# Fitting a minibinder to an HTH merR-type domain-containing protein

How can a small helical protein cover greasy side chains without stranding the charges beside them? This site on an HTH merR-type domain-containing protein mixes leucine, valine and methionine with glutamate, arginine and histidine, spread over helices and loops. Burying nonpolar surface generally pays, but polar groups that lose their water need new partners.

Target sequence: MSQNVPKKQACFPIRVVMEMTNLTARQIRYYEEQGLIKPKRNEGNQRMFSLEDVERFHLIRSYIEKGVNIAGIKAILATSESEETKRD

Starting binder, 63 residues: SEAEAIEALIERARELPGPAAMRQYRRYLQIALRHATTERERREKREPARRLERLIDDWERAQ

Predicted starting complex, target first:
């Protein structure tokens, strides 16, 4: 396994992510249940998050503050990362 | 592992174009260091952390 795929590597346990994002464990689990985040599991069956996951959590919070519901956030995250319409 | 986490922070910081993003990653590194639970983990994180701080300083000097 390569150690140089750093931005997608699931490196952070939930307690670290909670502080990085100012989310509670309940909020993080809720977002996982809603399909907004898909963390990996380590050998001890503990959730491990990547830097992309942390950045995604910040984006989720910003949309919630704007009043967007979960379904809307999910759609935005799935389709809006591209700045151009997919035609291919 | 925590060493892999610090390496991820360093590699991501190299891709970021500005000092605001680099300062955010400095905060992430400080958080990861506080959550280290053993002396070995703290030592392993300290050296990569200083590398990241040096990268940020070098980048700022090149401005």
């Amino acid at each position: 396994m390569s150690q140089n795929v750093p931005k997608k590597q699931a490196c952070f346990p939930i307690r670290v992510v909670m502080e990085m994002t100012n989310l509670t464990a309940r909020q993080i689990r809720y977002y996982e249940e809603q399909g907004l985040i898909k963390p990996k599991r380590n050998e001890g069956n503990q959730r491990m998050f990547s830097l992309e996951d942390v950045e995604r959590f910040h984006l989720i919070r910003s949309y919630i503050e704007k009043g967007v519901n979960i379904a809307g956030i999910k759609a935005i995250l799935a389709t809006s990362e591209s700045e151009e319409t997919k035609r291919d | 592992s925590e060493a892999e986490a610090i390496e991820a922070l360093i590699e991501r910081a190299r891709e970021l174009p500005g000092p605001a993003a680099m300062r955010q990653y400095r905060r992430y590194l400080q958080i990861a260091l506080r959550h280290a639970t053993t002396e070995r983990e703290r030592r392993e994180k300290r050296e990569p952390a200083r590398r990241l701080e040096r990268l940020i300083d070098d980048w700022e000097r090149a401005q």

All structures and outcomes here come from computation, and none from measurement. Each design is compared with the template, the best design so far. Mutations are always in the binder, and target residues are marked as such.

## Design 1: glutamine in place of both Arg12 and His35

Arg12, in helix 1, touches target Leu51 and forms a salt bridge with target Glu55. His35, in helix 2, hydrogen-bonds to target Arg15 and Glu19 and touches target Val16. Can glutamines stand in?

Result: The pair scores below the template. No reliable pose emerges, so losing those polar contacts is only a plausible cause, and neither mutation can be singled out.

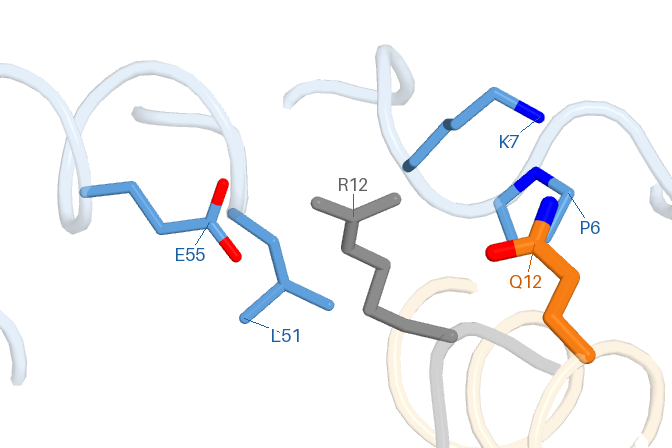
Glutamine (orange) in place of Arg12 (gray), laid onto the template's pose, with target Pro6, Lys7, Leu51 and Glu55 in blue. The close-ups each come from a single predicted structure, whose polar contacts are dashed; the text goes by what most predictions agree on, which may be fewer bonds.

## Design 2: phenylalanine in place of Glu2

Glu2, early in helix 1, has no lasting contact with the target. What does an aromatic ring do here?

Result: Computed binding is about unchanged, and the template stays. The ring only grazes target Cys11 and Phe12, probably burying too little to matter.

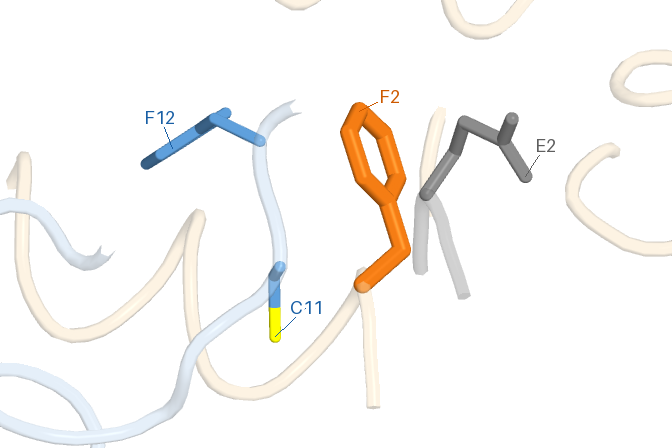
Phenylalanine in place of Glu2, with target Cys11 and Phe12.

## Design 3: tyrosine in place of Gln24

Gln24, in helix 2, brushes target His58. How does a larger side chain fare?

Result: The mutation is computed to be unfavorable. The ring may crowd this edge of the site, but the pose is too uncertain to tell.

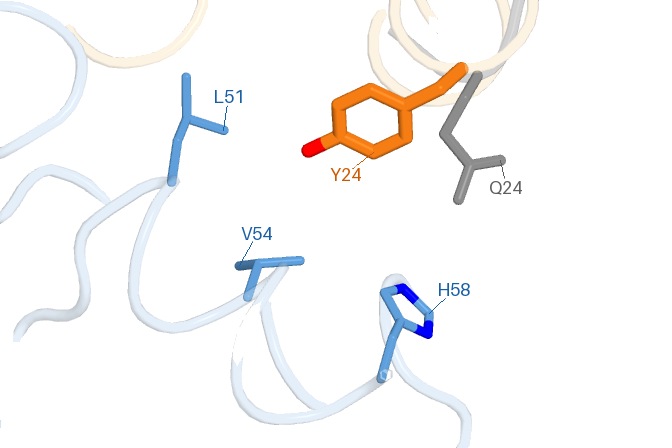
Tyrosine in place of Gln24, laid onto the template's pose, with target Leu51, Val54 and His58.

## Design 4: valine in place of Lys45

Lys45 sits in helix 3 without a steady target partner. Does a small nonpolar residue there matter?

Result: The predicted gain is large, and this design becomes the template. Val45 also stays off the target, so contacts do not explain it. An effect on the binder's own fold is possible.

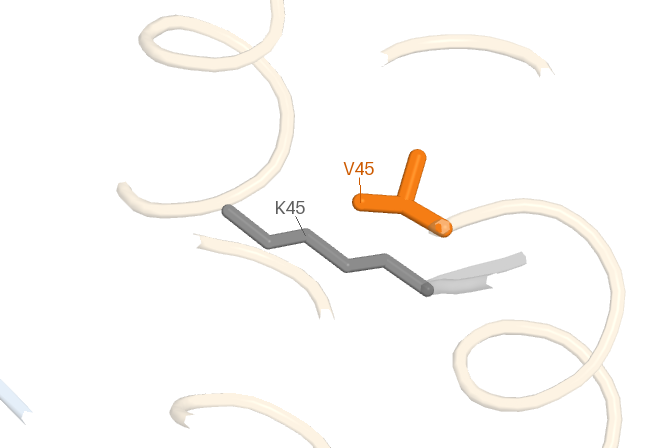
Valine in place of Lys45, with no target residue near enough to draw.

## Design 5: arginine in place of Glu15, alanine in place of Pro19

Neither Glu15 in helix 1 nor Pro19 in helix 2 holds onto the target. What follows from reversing a charge and removing a proline?

Result: The design scores about level with the template and is not kept. The new residues likewise find no target partner.

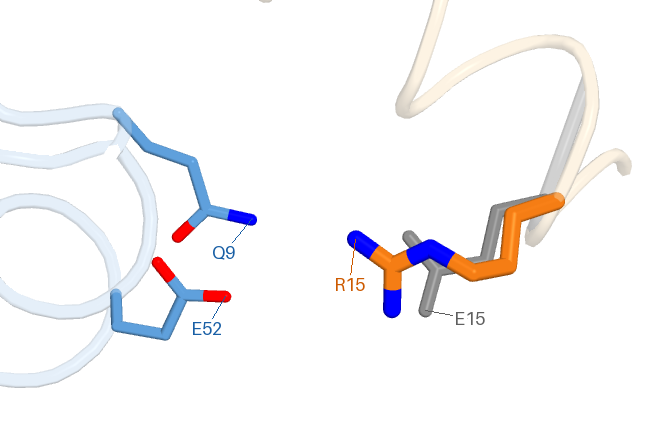
Arginine in place of Glu15, with the old binder laid onto the new pose, near target Gln9 and Glu52.

## Design 6: leucine in place of Tyr28, glutamate in place of Asp57

Tyr28, in helix 2, lies against target Met20, Leu51 and Val54 and hydrogen-bonds to target His58. Asp57, in helix 3, is off the interface. How does this pair compare?

Result: Computed binding goes down sharply, with no dependable pose. Losing the tyrosine's ring and hydroxyl is the likelier cause, though this design cannot separate the mutations.

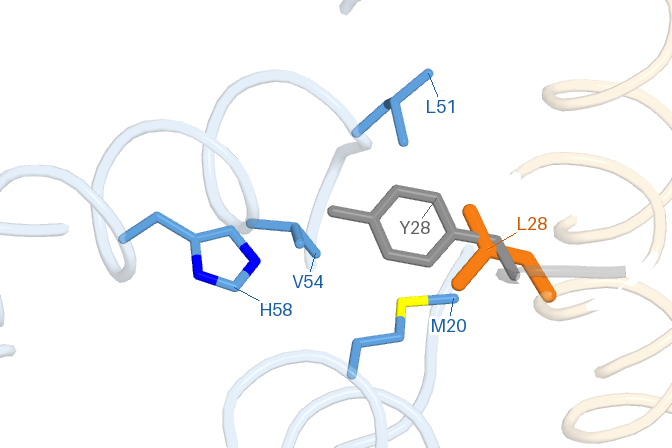
Leucine in place of Tyr28, with target Met20, Leu51, Val54 and His58.

## Design 7: phenylalanine in place of Glu2, glycine in place of Glu11

In the present template, Glu2 forms a salt bridge with target Arg15, and Glu11 rests on target Pro6. What happens when helix 1 gives up both acids?

Result: The design is more likely to bind, by the model, and both mutations join the template. Phe2 settles against target Pro13 and Val16, while Gly11 just reaches target Asn4. Nonpolar burial, reduced negative charge or a more flexible helix could each contribute.

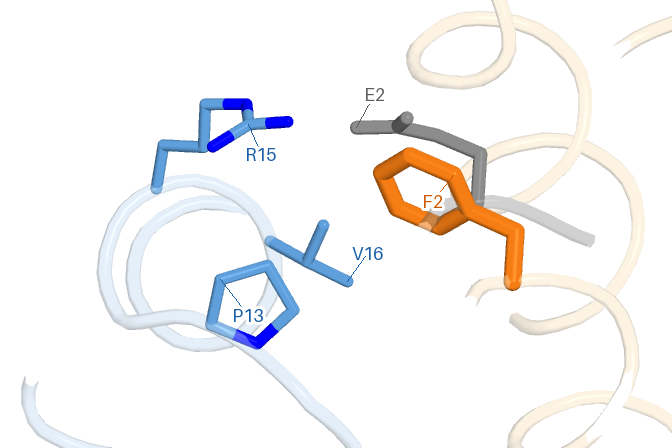
Phenylalanine in place of Glu2, with target Pro13, Arg15 and Val16.

## Design 8: leucine in place of Tyr28, lysine in place of Leu33

Tyr28 still spans target Met20, Leu51, Val54 and His58. Leu33, also in helix 2, has no regular target contact. What does this combination do?

Result: It scores far below the template. Leu28 retains only target Met20, and Lys33 engages nothing on the target. The shrunken contact probably hurts, although lysine might also disturb the binder's fold.

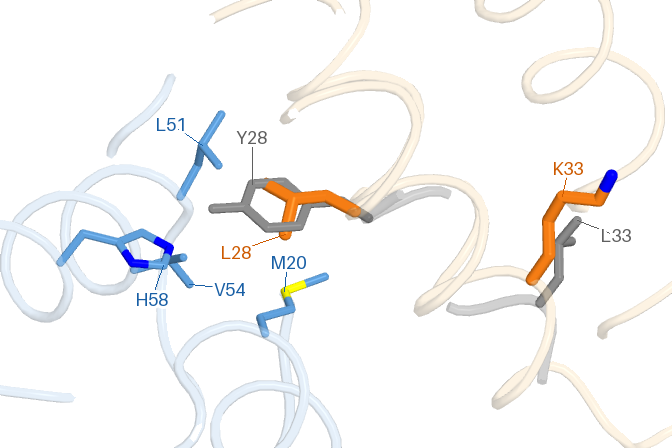
Leucine in place of Tyr28 and lysine in place of Leu33, with target Met20, Leu51, Val54 and His58.

## Design 9: lysine in place of Glu7, leucine in place of Ala8

Both helix 1 residues touch target Val5. How does that loop receive a reversed charge and more bulk?

Result: The model predicts a large loss. Lys7 leaves the target, Leu8 meets target Val5 and Pro6, and binder Tyr25 picks up target Leu51. Leucine may displace the loop, or lysine may suit its positive charge poorly.

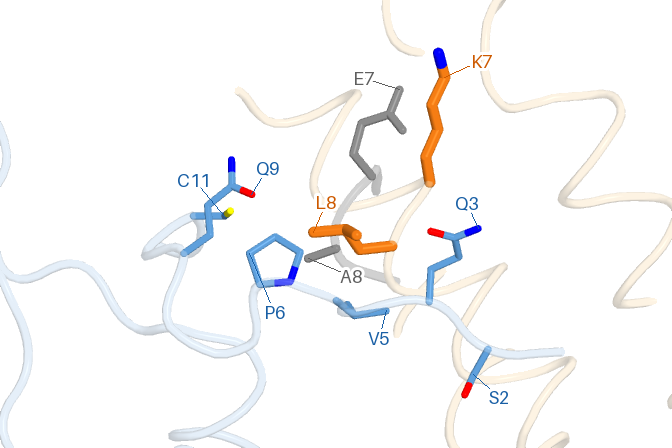
Lysine in place of Glu7 and leucine in place of Ala8, with target residues including Val5 and Pro6.

## Design 10: lysine in place of Ile31

Ile31, in helix 2, leans on target Glu19 and Met20. Does a positive charge suit a spot between an acid and a methionine?

Result: The mutation is computed to be strongly unfavorable. Lys31 touches the same residues without forming a salt bridge, and binder Arg27 loses its hydrogen bond to the backbone of target Met20. Partly burying an unpaired charge is the likely cost.

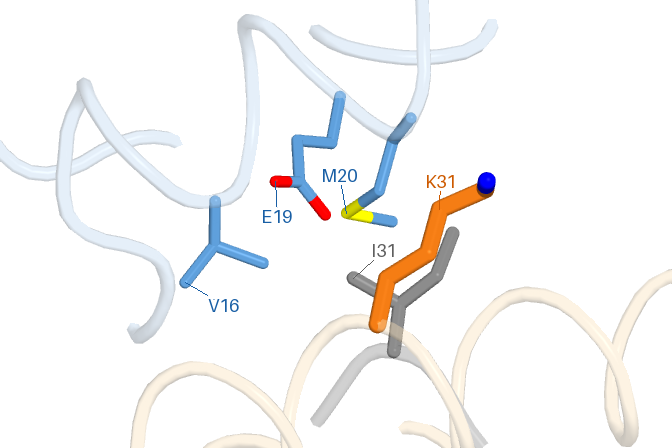
Lysine in place of Ile31, with target Val16, Glu19 and Met20.

## Design 11: histidine in place of Glu7, lysine in place of Arg12

Glu7 touches target Val5. Arg12 contacts target Leu51 and Glu55, near the like charge of target Lys7. Can histidine and lysine fill these roles?

Result: Predicted binding falls steeply. Lys12 keeps the packing and salt bridge, and binder Tyr25 gains a hydrogen bond to target Glu55, but His7 disengages and binder Phe2 loses target Pro13. Design 9 also removes Glu7, hinting that it matters, though neither design isolates it.

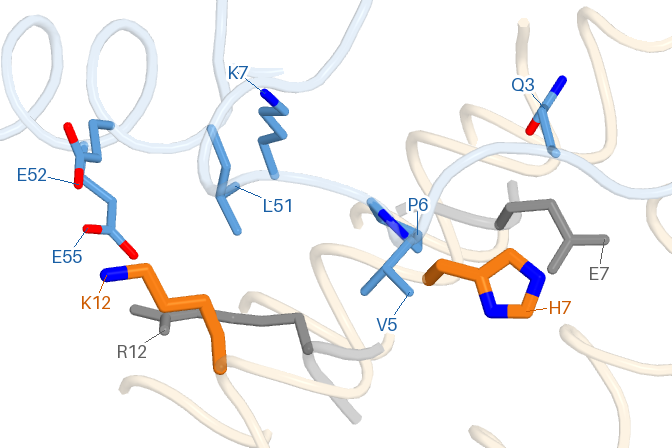
Histidine in place of Glu7 and lysine in place of Arg12, with target residues including Val5, Lys7, Leu51 and Glu55.

## Design 12: leucine in place of Tyr28

Tyr28 covers target Met20, Leu51 and Val54 and bonds to target His58. What does leucine do on its own?

Result: The design is less likely to bind, by the model. Leu28 again reaches only target Met20, although binder Ala8 gains target Leu51. Leucine apparently lacks the reach and hydrogen bonding this position favors. The steeper losses in designs 6 and 8 suggest their second mutations may add a cost.

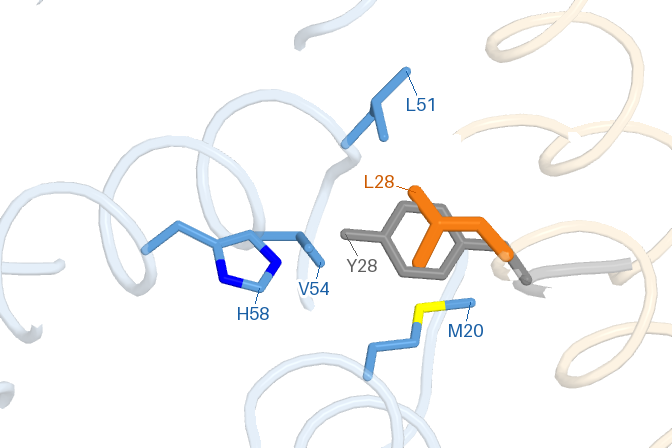
Leucine alone in place of Tyr28, with target Met20, Leu51, Val54 and His58.

## Design 13: serine in place of Phe2

Phe2 rests against target Pro13 and Val16. What changes with a small polar residue?

Result: Predicted binding holds about steady, and the template keeps Phe2. Ser2 makes no lasting contact, so the ring seems dispensable. The gain in design 7 may owe more to Gly11 or to removing the acids.

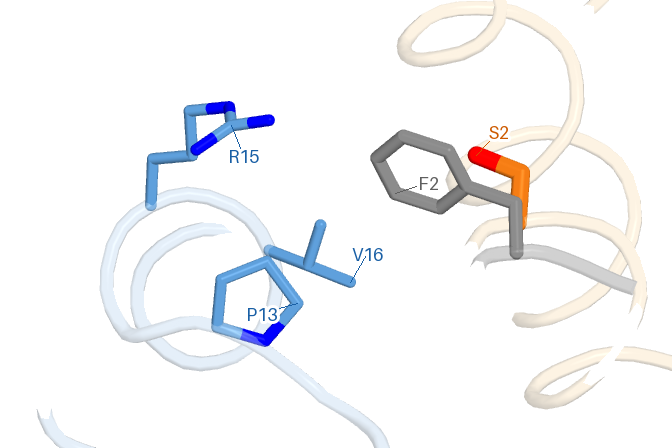
Serine in place of Phe2, with target Pro13, Arg15 and Val16.

## Design 14: isoleucine in place of Ser1

Ser1, ahead of helix 1, lightly contacts target Cys11. How does a greasy first residue fare?

Result: It brings a large predicted loss, even though Ile1 lies against target Pro13 and Met48. These added contacts leave the outcome unexplained.

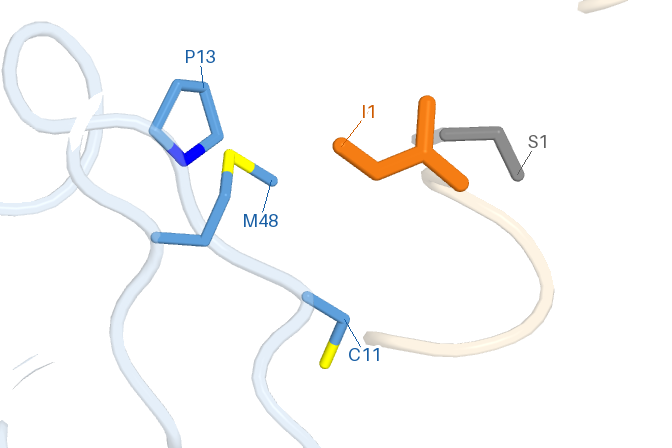
Isoleucine in place of Ser1, with target Cys11, Pro13 and Met48.

## Design 15: tyrosine in place of Arg12

Arg12 pairs with target Glu55 and touches target Leu51, but sits near positive target Lys7. What does a neutral ring do to this balance?

Result: The design scores far below the template. Tyr12 contacts target Pro6, Lys7 and Leu51, hydrogen-bonding to the backbone of the first two. Binder Tyr25 gains target Leu51 as binder Leu9 loses it. The new contacts probably cannot repay the lost salt bridge.

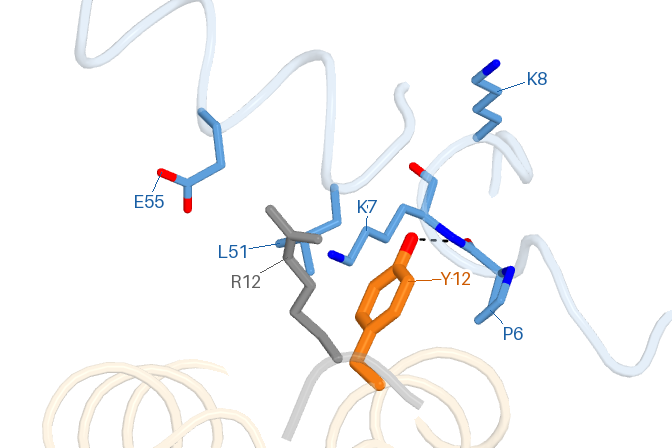
Tyrosine in place of Arg12, with target Pro6, Lys7, Lys8, Leu51 and Glu55.

## Design 16: tyrosine in place of Arg14

Arg14, in helix 1, hydrogen-bonds to target Asn4. What is the effect of tyrosine here?

Result: The prediction hardly moves, and the template stays. Tyr14 drops the contact, while binder Ala8 gains target Pro6. A hydrogen bond so near the target's chain end may be worth little.

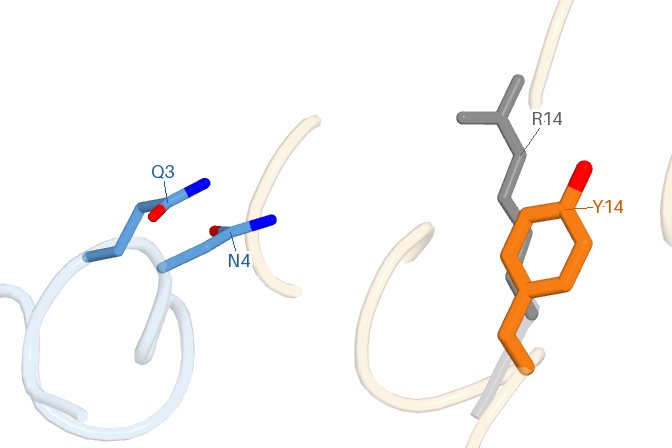
Tyrosine in place of Arg14, with target Gln3 and Asn4.

## Design 17: serine in place of Arg27

Arg27, in helix 2, hydrogen-bonds to the backbone of target Glu19 and Met20. Does shortening it matter?

Result: The designs score about alike, so Arg27 remains. Ser27 falls short of the target, suggesting that the arginine's bonds only just repay the cost of ordering a long side chain.

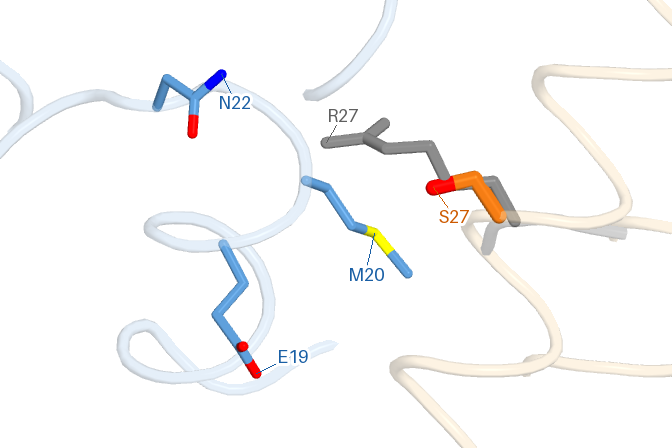
Serine in place of Arg27, with target Glu19, Met20 and Asn22.

## Design 18: glycine in place of Ala5

Ala5, in helix 1, sits against target Cys11 and Phe12. What happens without its methyl group?

Result: Computed binding goes up, and Gly5 enters the template. It only skims those residues, but binder Ala8 gains target Leu51 and binder Arg27 now lies against target Met20. Removing the methyl may let the binder seat more closely.

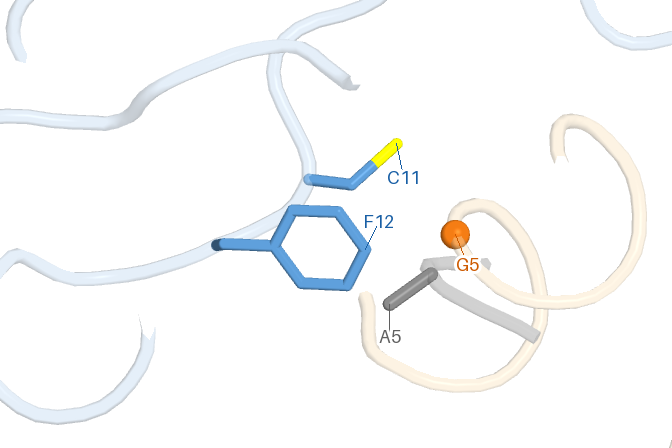
Glycine in place of Ala5, with target Cys11 and Phe12.

## Design 19: alanine in place of Glu4

Glu4, in helix 1, touches target Val5. How does a short, uncharged residue compare?

Result: There is no clear predicted change, and Glu4 stays. Ala4 grazes target Gln9 and Cys11. Binder Glu7 and Ala8 release target Val5, and Ala8 meets target Pro6, so the loop may have comparable alternative arrangements.

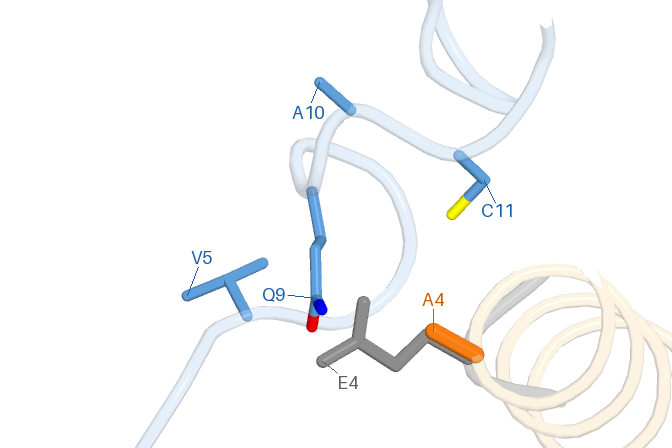
Alanine in place of Glu4, with target Val5, Gln9, Ala10 and Cys11.

## The resulting binder

Design 18 ranks best overall, scoring far above the start with a confidently modelled interface. It carries phenylalanine in place of Glu2, glycine in place of both Ala5 and Glu11, and valine in place of Lys45.

Final sequence: SFAEGIEALIGRARELPGPAAMRQYRRYLQIALRHATTERERREVREPARRLERLIDDWERAQ

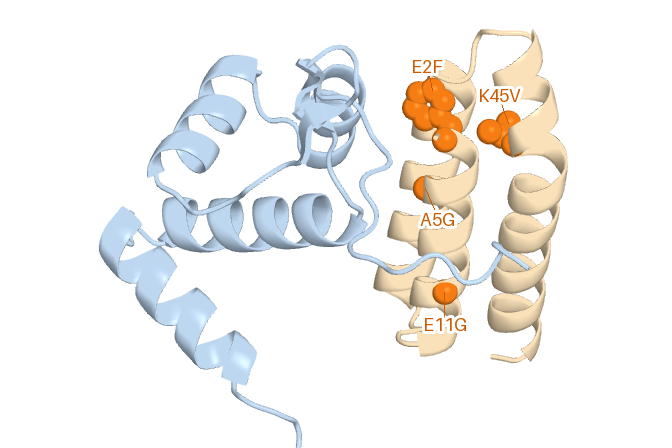
The final complex, with the target pale blue, the binder pale orange and side chains that differ from the start as orange spheres.

## What this target wants from a binder

The predictions favor a nonpolar center bordered by matched polar groups. Binder position 28 favors tyrosine, which spans target Met20, Leu51 and Val54 and bonds to target His58. Position 31 favors nonpolar isoleucine beside target Met20, and position 12 favors arginine paired with target Glu55. Binder Leu9 covers target Leu51, while binder Arg34 and His35 engage target Glu19, though none of these is tested alone.

The predictions also favor glycine at binder position 5, valine at 45 away from the interface, and Phe2 with Gly11, although the ring itself appears optional. Binder positions 4, 14 and 27 tolerate the mutations tried.

By the model, a binder should avoid leucine at 28, lysine at 31, tyrosine at 12 or 24, and isoleucine at 1. Replacing Glu7 alongside a bulkier residue at 8 or lysine at 12 is also disfavored. Added contacts alone do not ensure a predicted gain: their chemistry and the seating of the whole binder appear to matter more.